The starting design is a 93-residue minibinder that lies against a strand and neighbouring loops of its target, an AMP-binding enzyme C-terminal domain-containing protein from Ixodidae, the hard ticks. The target sequence may be just one domain of that protein.

Target: MDNQVVPAEVEEILQQHPDVLQAAVVGIPHAEYGEAARAFVVLKEGVPLTTEAQVESKKRQLMEYMESLVSTPKQLHGGVEFVAAIPQTDTAKHNRRQLREAYLQKTDPESVLKETE

Starting design: SPEDLEGLKKLSPEEKRELREVIEKLYEAIVREGVPPKMALYAPGPVLAYAARLVNILVGRMGMKQQRVMEIFAEAKTPEELREALLEILRRQ

Here is the predicted structure of the unmutated complex.
């Protein structure tokens, strides 16, 4: 129900996928799970991402990959997003806070605007 | 490696044309979509397509450090500044 996401474990498993160069995982709010894992993925060279169909197909493939390897709380119920690079902190670690904040800002601007009206 | 821009692999003339095209297309997509340069590496759609190709060329083919590429994007205040910084990398090839 209220899952606690362990980002490093999910990231490690994702990075074993042959098309994945890097992955950063964050917890995001989720209506069903309370908090769900969302993956931000850099794909290796040569993986096609130029059409919406290619993007959606690869997202589904990575979600199914995780479903086959991990228990339900560790699955990507927050989805997959592709990025060209993963932001880093001053110590060269994944900046998960920046990723989470950017995601939340773009997914709920109308709710914030609606509340201030 | 301690040498961020030294010792980079040289691009062929065809690869230089590809890099120039990707820089210009990325610039056009950033302006069209209204994406700030600091967010371009994390943006979806056409910006993602060209940003991913750009990173692949700079990091994968030329051997630049990914952190250096991220700094270039983060330090650019306008799409025009980003474009000029990226074109300077091409010019040094």
């Amino acid at each position: 129900m209220d899952n606690q996401v362990v980002p490093a474990e999910v990231e490690e498993i994702l990075q074993q996928h042959p098309d994945v160069l890097q992955a950063a995982v964050v917890g995001i709010p989720h209506a069903e799970y309370g908090e769900a894992a969302r993956a931000f993925v850099v794909l290796k060279e040569g993986v096609p991402l130029t059409t919406e169909a290619q993007v959606e197909s690869k997202k589904r493939q990575l979600m199914e990959y995780m479903e086959s390897l991990v228990s339900t709380p560790k699955q990507l119920h927050g989805g997959v997003e592709f990025v060209a690079a993963i932001p880093q902190t001053d110590t060269a670690k994944h900046n998960r806070r920046q990723l989470r904040e950017a995601y939340l800002q773009k997914t709920d601007p109308e709710s914030v605007l609606k509340e201030t009206e | 490696s301690p040498e961020d821009l030294e010792g980079l692999k040289k691009l062929s003339p065809e690869e230089k044309r590809e890099l120039r095209e990707v820089i210009e297309k990325l610039y056009e997509a950033i302006v069209r979509e209204g994406v700030p340069p600091k967010m371009a590496l994390y943006a979806p759609g056409p910006v993602l397509a060209y940003a991913a190709r750009l990173v692949n060329i700079l990091v994968g083919r030329m051997g630049m450090k990914q952190q250096r590429v991220m700094e270039i994007f983060a330090e650019a205040k306008t799409p025009e500044e980003l474009r000029e910084a990226l074109l300077e990398i091409l010019r040094r090839q």

All structures and effects described here come from computational prediction, and real binding may differ.

In a binder loop, Leu41 makes a backbone-to-backbone hydrogen bond with target Ala84, and Tyr42 rests on target Val83 and Pro87. From the binder's third helix, Leu48 covers target Phe82 and Val83, while Asn56 touches target Glu45 and Arg61 forms a salt bridge with it. From the fourth helix, Gln66 hydrogen-bonds to target Gln22, and Met70 lies across target Ala85, Pro87 and Gln88. This design is the first baseline, and each mutant is made from and compared with the best design so far.

Do L41M, L48K, A51V and A52I together improve or worsen predicted binding? Binder Leu41, Ala51 and Ala52 gather around target Ala84, the alanines only grazing it, and Leu48 covers target Phe82 and Val83. The combination worsens it, and no reliable pose emerges. A charge on a hydrophobic patch or crowding near Ala84 could be responsible, but the substitutions cannot be separated.

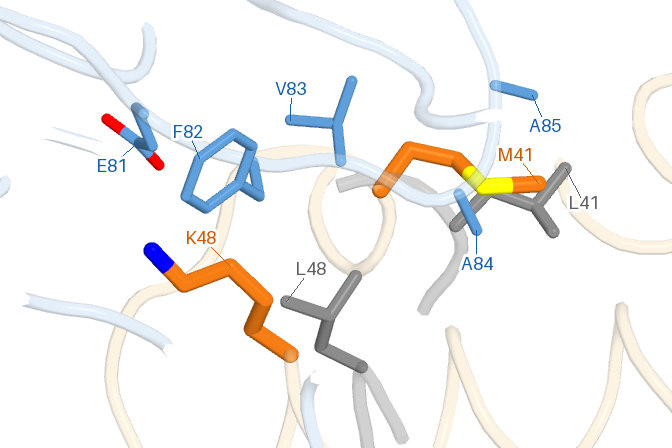
L48K and L41M beside target residues Glu81 to Ala85, with old side chains in gray, new ones in orange and the target's residues in blue. Only one of the repeated predictions is pictured each time, with dashes for its possible hydrogen bonds; only those that persist from model to model count as bonds in the text.

Is A52P predicted to be the better binder? Binder Ala52, in the third helix, just brushes target Ala84. No, it is predicted to be worse, with no dependable placement. Proline lacks the backbone NH that a helix uses for hydrogen bonding, so it may distort this one.

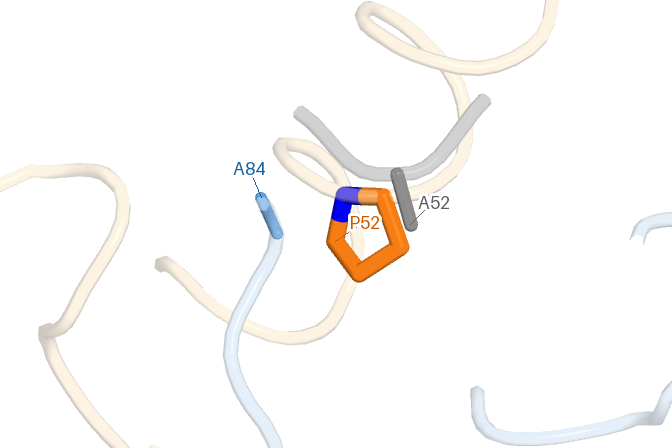
A52P next to target Ala84.

Would leaving out Q67E mean missing a better binder? Binder Gln67, in the fourth helix, has only a glancing contact with target Gln88. No, predicted binding is about the same, and the baseline stays. The position seems peripheral, although the mutant's pose is too uncertain to show what the glutamate does.

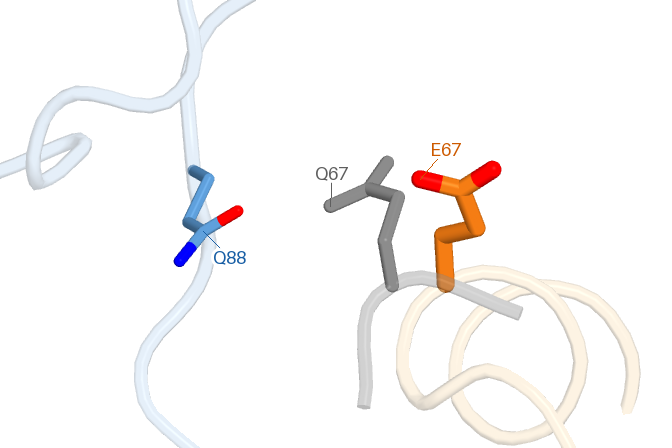
Q67E next to target Gln88.

With Y42K, does the binder hold the target any differently? The ring of binder Tyr42 rests on target Val83 and Pro87. Yes, it is predicted to lose hold, and its position becomes uncertain. A flexible, charged lysine is probably a poor cover for these nonpolar residues.

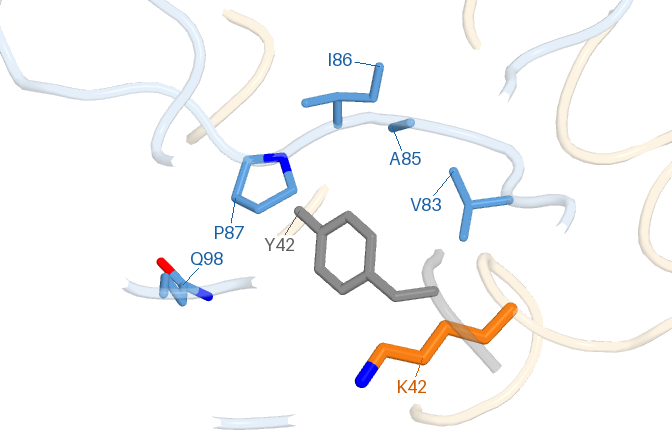
Y42K with target Val83, Ala85, Ile86, Pro87 and Gln98.

Is predicted binding stronger or weaker with Q66E? Binder Gln66 hydrogen-bonds to target Gln22 and leans on target Ala85. Neither: it is about equal, and the baseline stands. Glutamate has a similar shape and can still accept a hydrogen bond, but without a trustworthy pose we cannot tell whether that contact survives.

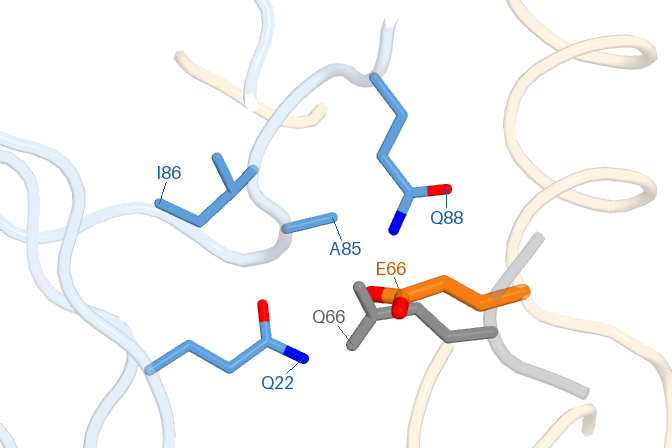
Q66E with target Gln22, Ala85, Ile86 and Gln88.

What is N56H likely to do to binding? Binder Asn56, in the third helix, sits against target Glu45. It is predicted to enhance binding greatly, and this mutant becomes the baseline. His56 hydrogen-bonds to the backbone of target Leu43 and lies against target Lys44 and Glu45. The ring probably suits this loop because it offers both a broader surface and a nitrogen that reaches the backbone.

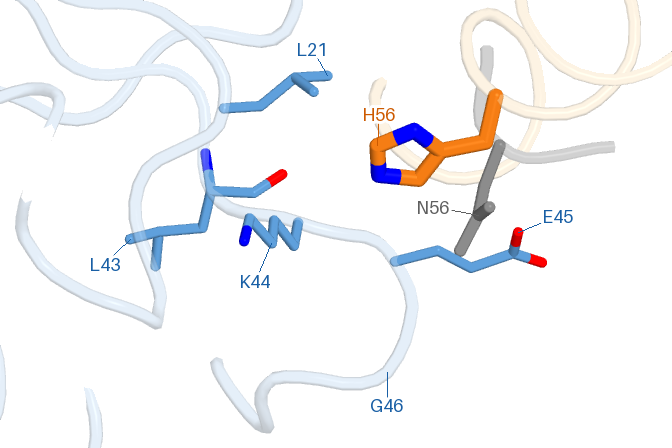
N56H with target Leu21 and the stretch from Leu43 to Gly46.

Does L41Y improve or worsen predicted binding? Binder Leu41 makes its backbone hydrogen bond with target Ala84 and now touches both Ala84 and Ala85. The substitution worsens it sharply, leaving no credible pose. An aromatic ring may be too bulky where the two backbones come so close.

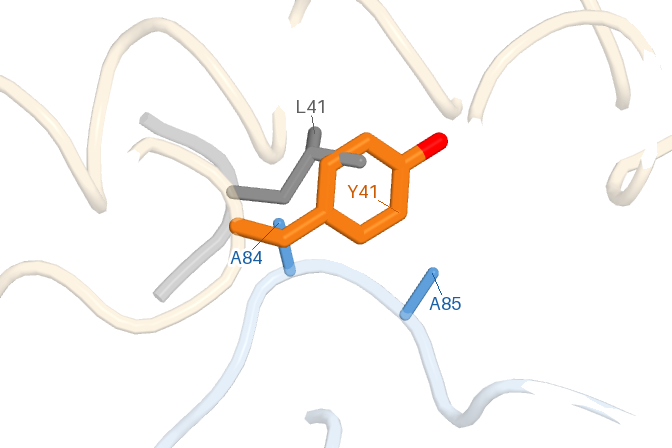
L41Y with target Ala84 and Ala85.

Is A51Y predicted to bind better than the baseline? Binder Ala51, in the third helix, only skims target Ala84. No, it is predicted to be far worse and cannot be placed with confidence. Alanine's light contact need not mean there is spare room, and tyrosine may push the helix away.

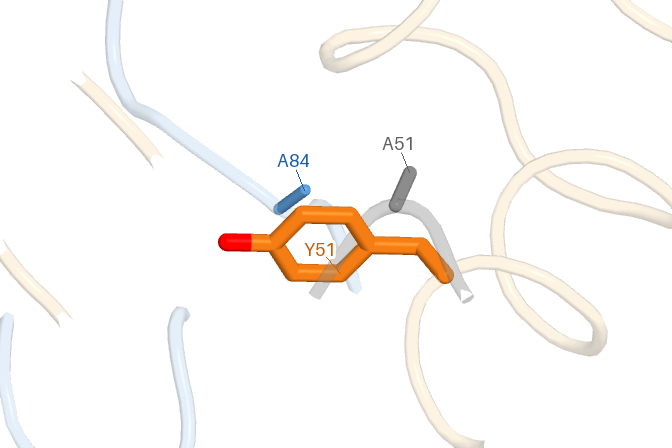
A51Y next to target Ala84.

Would skipping Y42I mean missing a better binder? Binder Tyr42 still covers target Val83 and Pro87. Yes, this mutant is predicted to bind better and becomes the baseline, with His56 retained. Ile42 keeps both contacts, while binder Leu41 stops resting on target Ala84. Isoleucine may fit the nonpolar patch more snugly in this version of the loop, though the contacts alone do not explain the gain.

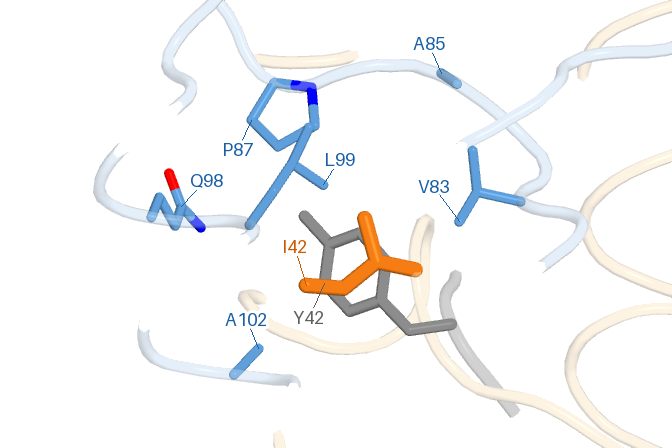
Y42I with target Val83, Ala85, Pro87, Gln98, Leu99 and Ala102.

Do L41I, L48W, Q66Y and M70I together change the binder's hold? Binder Leu41 now hydrogen-bonds to the backbone of target Ala84 and Ala85, and Leu48 covers target Phe82 and Val83. Binder Gln66 meets target Gln22 and Ala85, and Met70 touches target Pro87. Yes, the predicted hold weakens. Yet Ile41 adds target Pro87, Trp48 adds target Leu49, Tyr66 adds a hydrogen bond to the backbone of target Ile86, and Ile70 trades Pro87 for target Gln88. These contacts do not account for the decline, and no single substitution can be blamed.

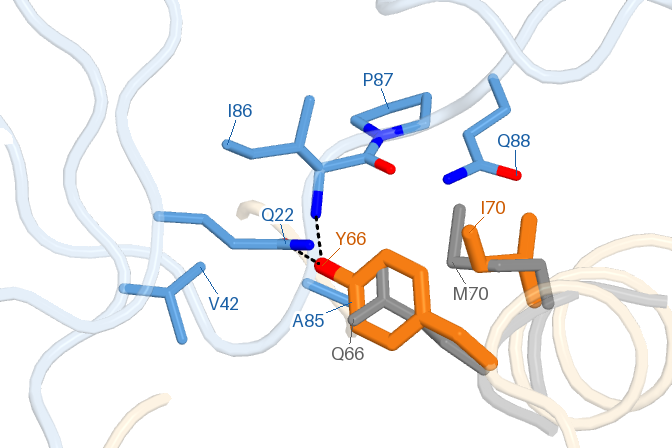
Q66Y and M70I with target Gln22, Val42 and Ala85 to Gln88.

Is A52N expected to make binding stronger or weaker? In this baseline, binder Ala52 sits against target Ala84. Neither: the two come out about equal, so alanine stays. Asn52 lightly brushes target Val42, Leu43, Leu49, Val83 and Ala84. Binder Leu48 also reaches target Leu49, and His56 gains a hydrogen bond to the backbone of target Glu45. These gains may simply offset the loss of alanine's closer fit.

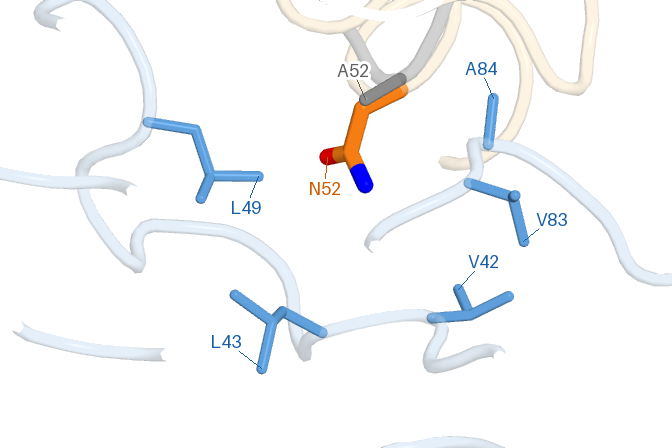
A52N with target Val42, Leu43, Leu49, Val83 and Ala84.

What are L48M, A51Q, R61Q and Q67M likely to do to binding? Binder Leu48 covers target Phe82 and Val83, Arg61 pairs with target Glu45, and Ala51 and Gln67 graze target Ala84 and Gln88 respectively. They are predicted to diminish it severely, and the pose is unresolved. Losing the salt bridge and enlarging position 51 are both plausible causes, though neither is tested alone here.

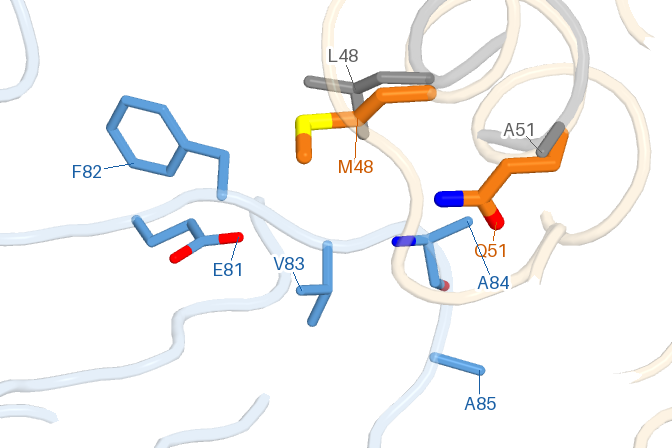
L48M and A51Q, laid onto the earlier design's pose, with target Glu81 to Ala85.

Do L41F, I42A, A51V and Q67G improve or worsen predicted binding? Binder Leu41 pairs with the backbone of target Ala84 and Ala85, Ile42 covers target Val83 and Pro87, and Ala51 and Gln67 make faint contacts with target Ala84 and Gln88. The set worsens it greatly, with no convincing arrangement of the complex. The mutant adds bulk near Ala84, removes hydrophobic cover and puts a flexible glycine in a helix, and any of these could contribute.

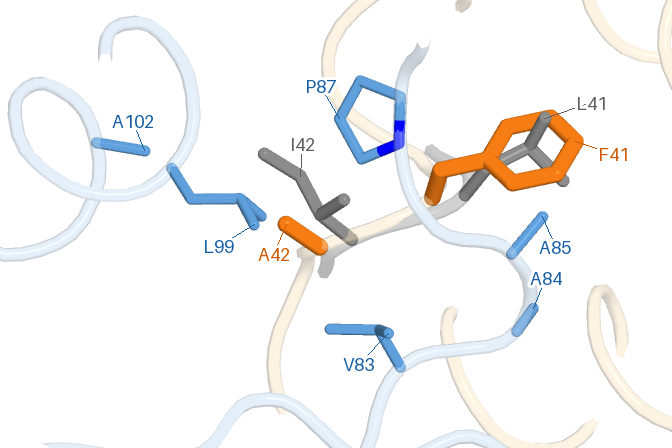
I42A and L41F, laid onto the earlier design's pose, with target Val83 to Ala85, Pro87, Leu99 and Ala102.

Is A51W predicted to be the better binder? Binder Ala51 remains just within reach of target Ala84. No, it is predicted to be much worse and has no reliable pose. Together with the tyrosine result, this suggests that a large ring does not fit here.

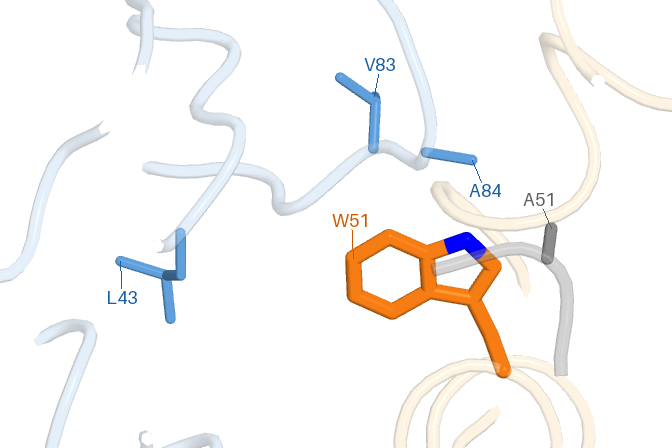
A51W with target Leu43, Val83 and Ala84.

Would passing over L41A mean missing a better binder? Besides its backbone hydrogen bonds, binder Leu41 leans on target Ala85. No, predicted binding declines. Ala41 keeps the hydrogen bonds to target Ala84 and Ala85 but loses the packing against Ala85. With alanine and tyrosine both faring worse, the position seems to suit a medium-sized hydrophobic side chain.

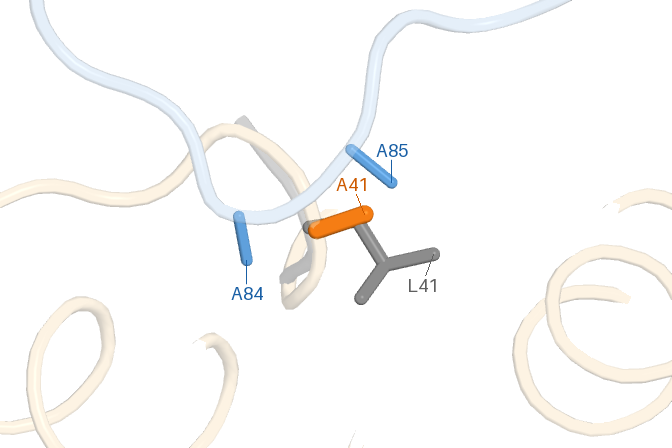
L41A with target Ala84 and Ala85.

Do L41V, I42Y, P44E and A52N together change the binder's hold? Binder Leu41 pairs with target Ala84 and Ala85, Ile42 covers target Val83 and Pro87, and Ala52 touches target Ala84, while Pro44, in the loop, has no lasting target contact. Yes, the mutant is predicted to hold on better, and all four substitutions enter the baseline.

Val41 rests on target Ala84 and keeps the backbone hydrogen bond to it, Asn52 meets target Leu49, and Glu44 makes no consistent contact. The restored Tyr42 covers Val83 and Pro87, extends to Ala102 and Lys106 on a target helix, and hydrogen-bonds to Lys106 through its own backbone. Binder Met39 gains target Ala102 and Gln105, and His56 adds a hydrogen bond to the backbone of target Glu45. The wider footprint may explain the gain, but the credit belongs to the combination.

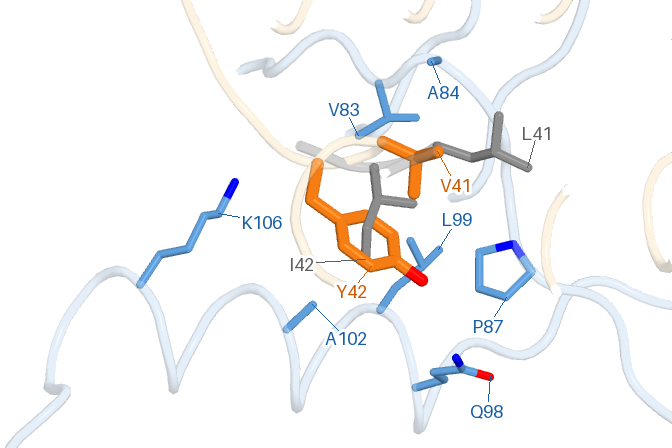
I42Y and L41V with target Val83, Ala84, Pro87, Gln98, Leu99, Ala102 and Lys106.

Is predicted binding stronger or weaker with Y42V? Binder Tyr42 now spans target Val83, Pro87, Ala102 and Lys106. It is much weaker. Val42 keeps only Val83 and Pro87, and binder Met39, Val55 and Gln66 lose contact with target Gln105, Ala84 and Ala85 respectively. Binder Val41 gains Ala85, and Glu44 forms a salt bridge with Lys106 but comes close to the like-charged target Glu81. Isoleucine served well in the earlier loop, but this one appears to depend on tyrosine's reach to the target helix.

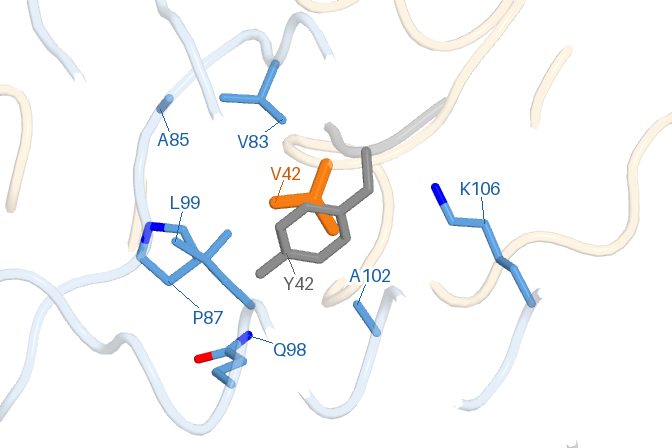
Y42V with target Val83, Ala85, Pro87, Gln98, Leu99, Ala102 and Lys106.

What are Y42V, L48A, V55A and R61M likely to do to binding? Binder Tyr42 links the target's strand and helix, Leu48 covers target Phe82 to Ala84, Val55 touches target Ala84, and Arg61 pairs with target Glu45. They are predicted to diminish it greatly, and no dependable pose remains. The mutant gives up hydrophobic surface and a salt bridge, but Y42V is already very costly alone, so the effect of the other three is unclear.

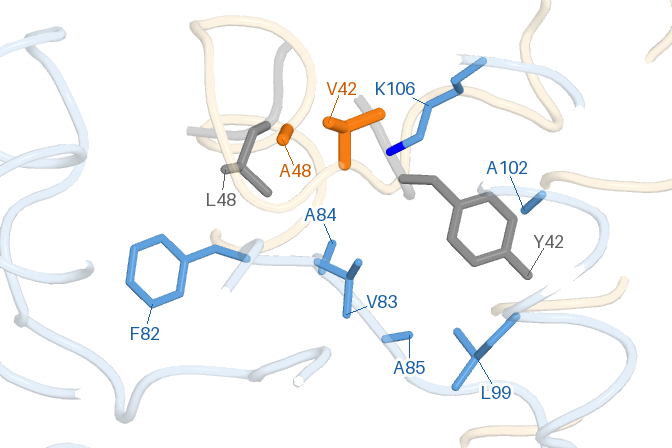
Y42V and L48A, laid onto the earlier design's pose, with target Phe82 to Ala85, Leu99, Ala102 and Lys106.

The best design overall differs from the start by L41V, P44E, A52N and N56H, with tyrosine back at position 42. It is predicted to bind far better than the starting design, and its modelled interface is confident.

Final design: SPEDLEGLKKLSPEEKRELREVIEKLYEAIVREGVPPKMAVYAEGPVLAYANRLVHILVGRMGMKQQRVMEIFAEAKTPEELREALLEILRRQ

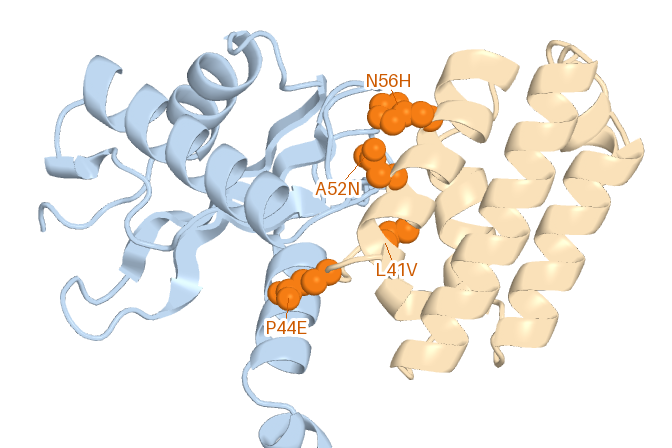
The whole final complex, with the target in pale blue, the binder in pale orange and the side chains that differ from the start as orange spheres.

The predictions favor a binder that covers the target's nonpolar stretch from Phe82 to Pro87 and secures both sides of it. At the centre, binder position 41 suits a medium aliphatic residue, leucine or valine, with its backbone hydrogen-bonded to target Ala84. Position 42 needs substantial hydrophobic surface, and in the final loop tyrosine joins binder Met39 in reaching target Ala102 and Lys106. On the other side, histidine at 56 gives the clearest single gain, gripping the target from Leu43 to Glu45.

The favored design also keeps binder Leu48 and Val55 against the nonpolar stretch, Met70 on target Ala85 and Pro87, and Arg61 paired with target Glu45, although none of these is tested alone. Asparagine at 52 and glutamate at 66 or 67 appear tolerated, the glutamates with less certainty. The predictions argue against large rings at 41 or 51, alanine at 41, proline at 52, and lysine or valine at 42.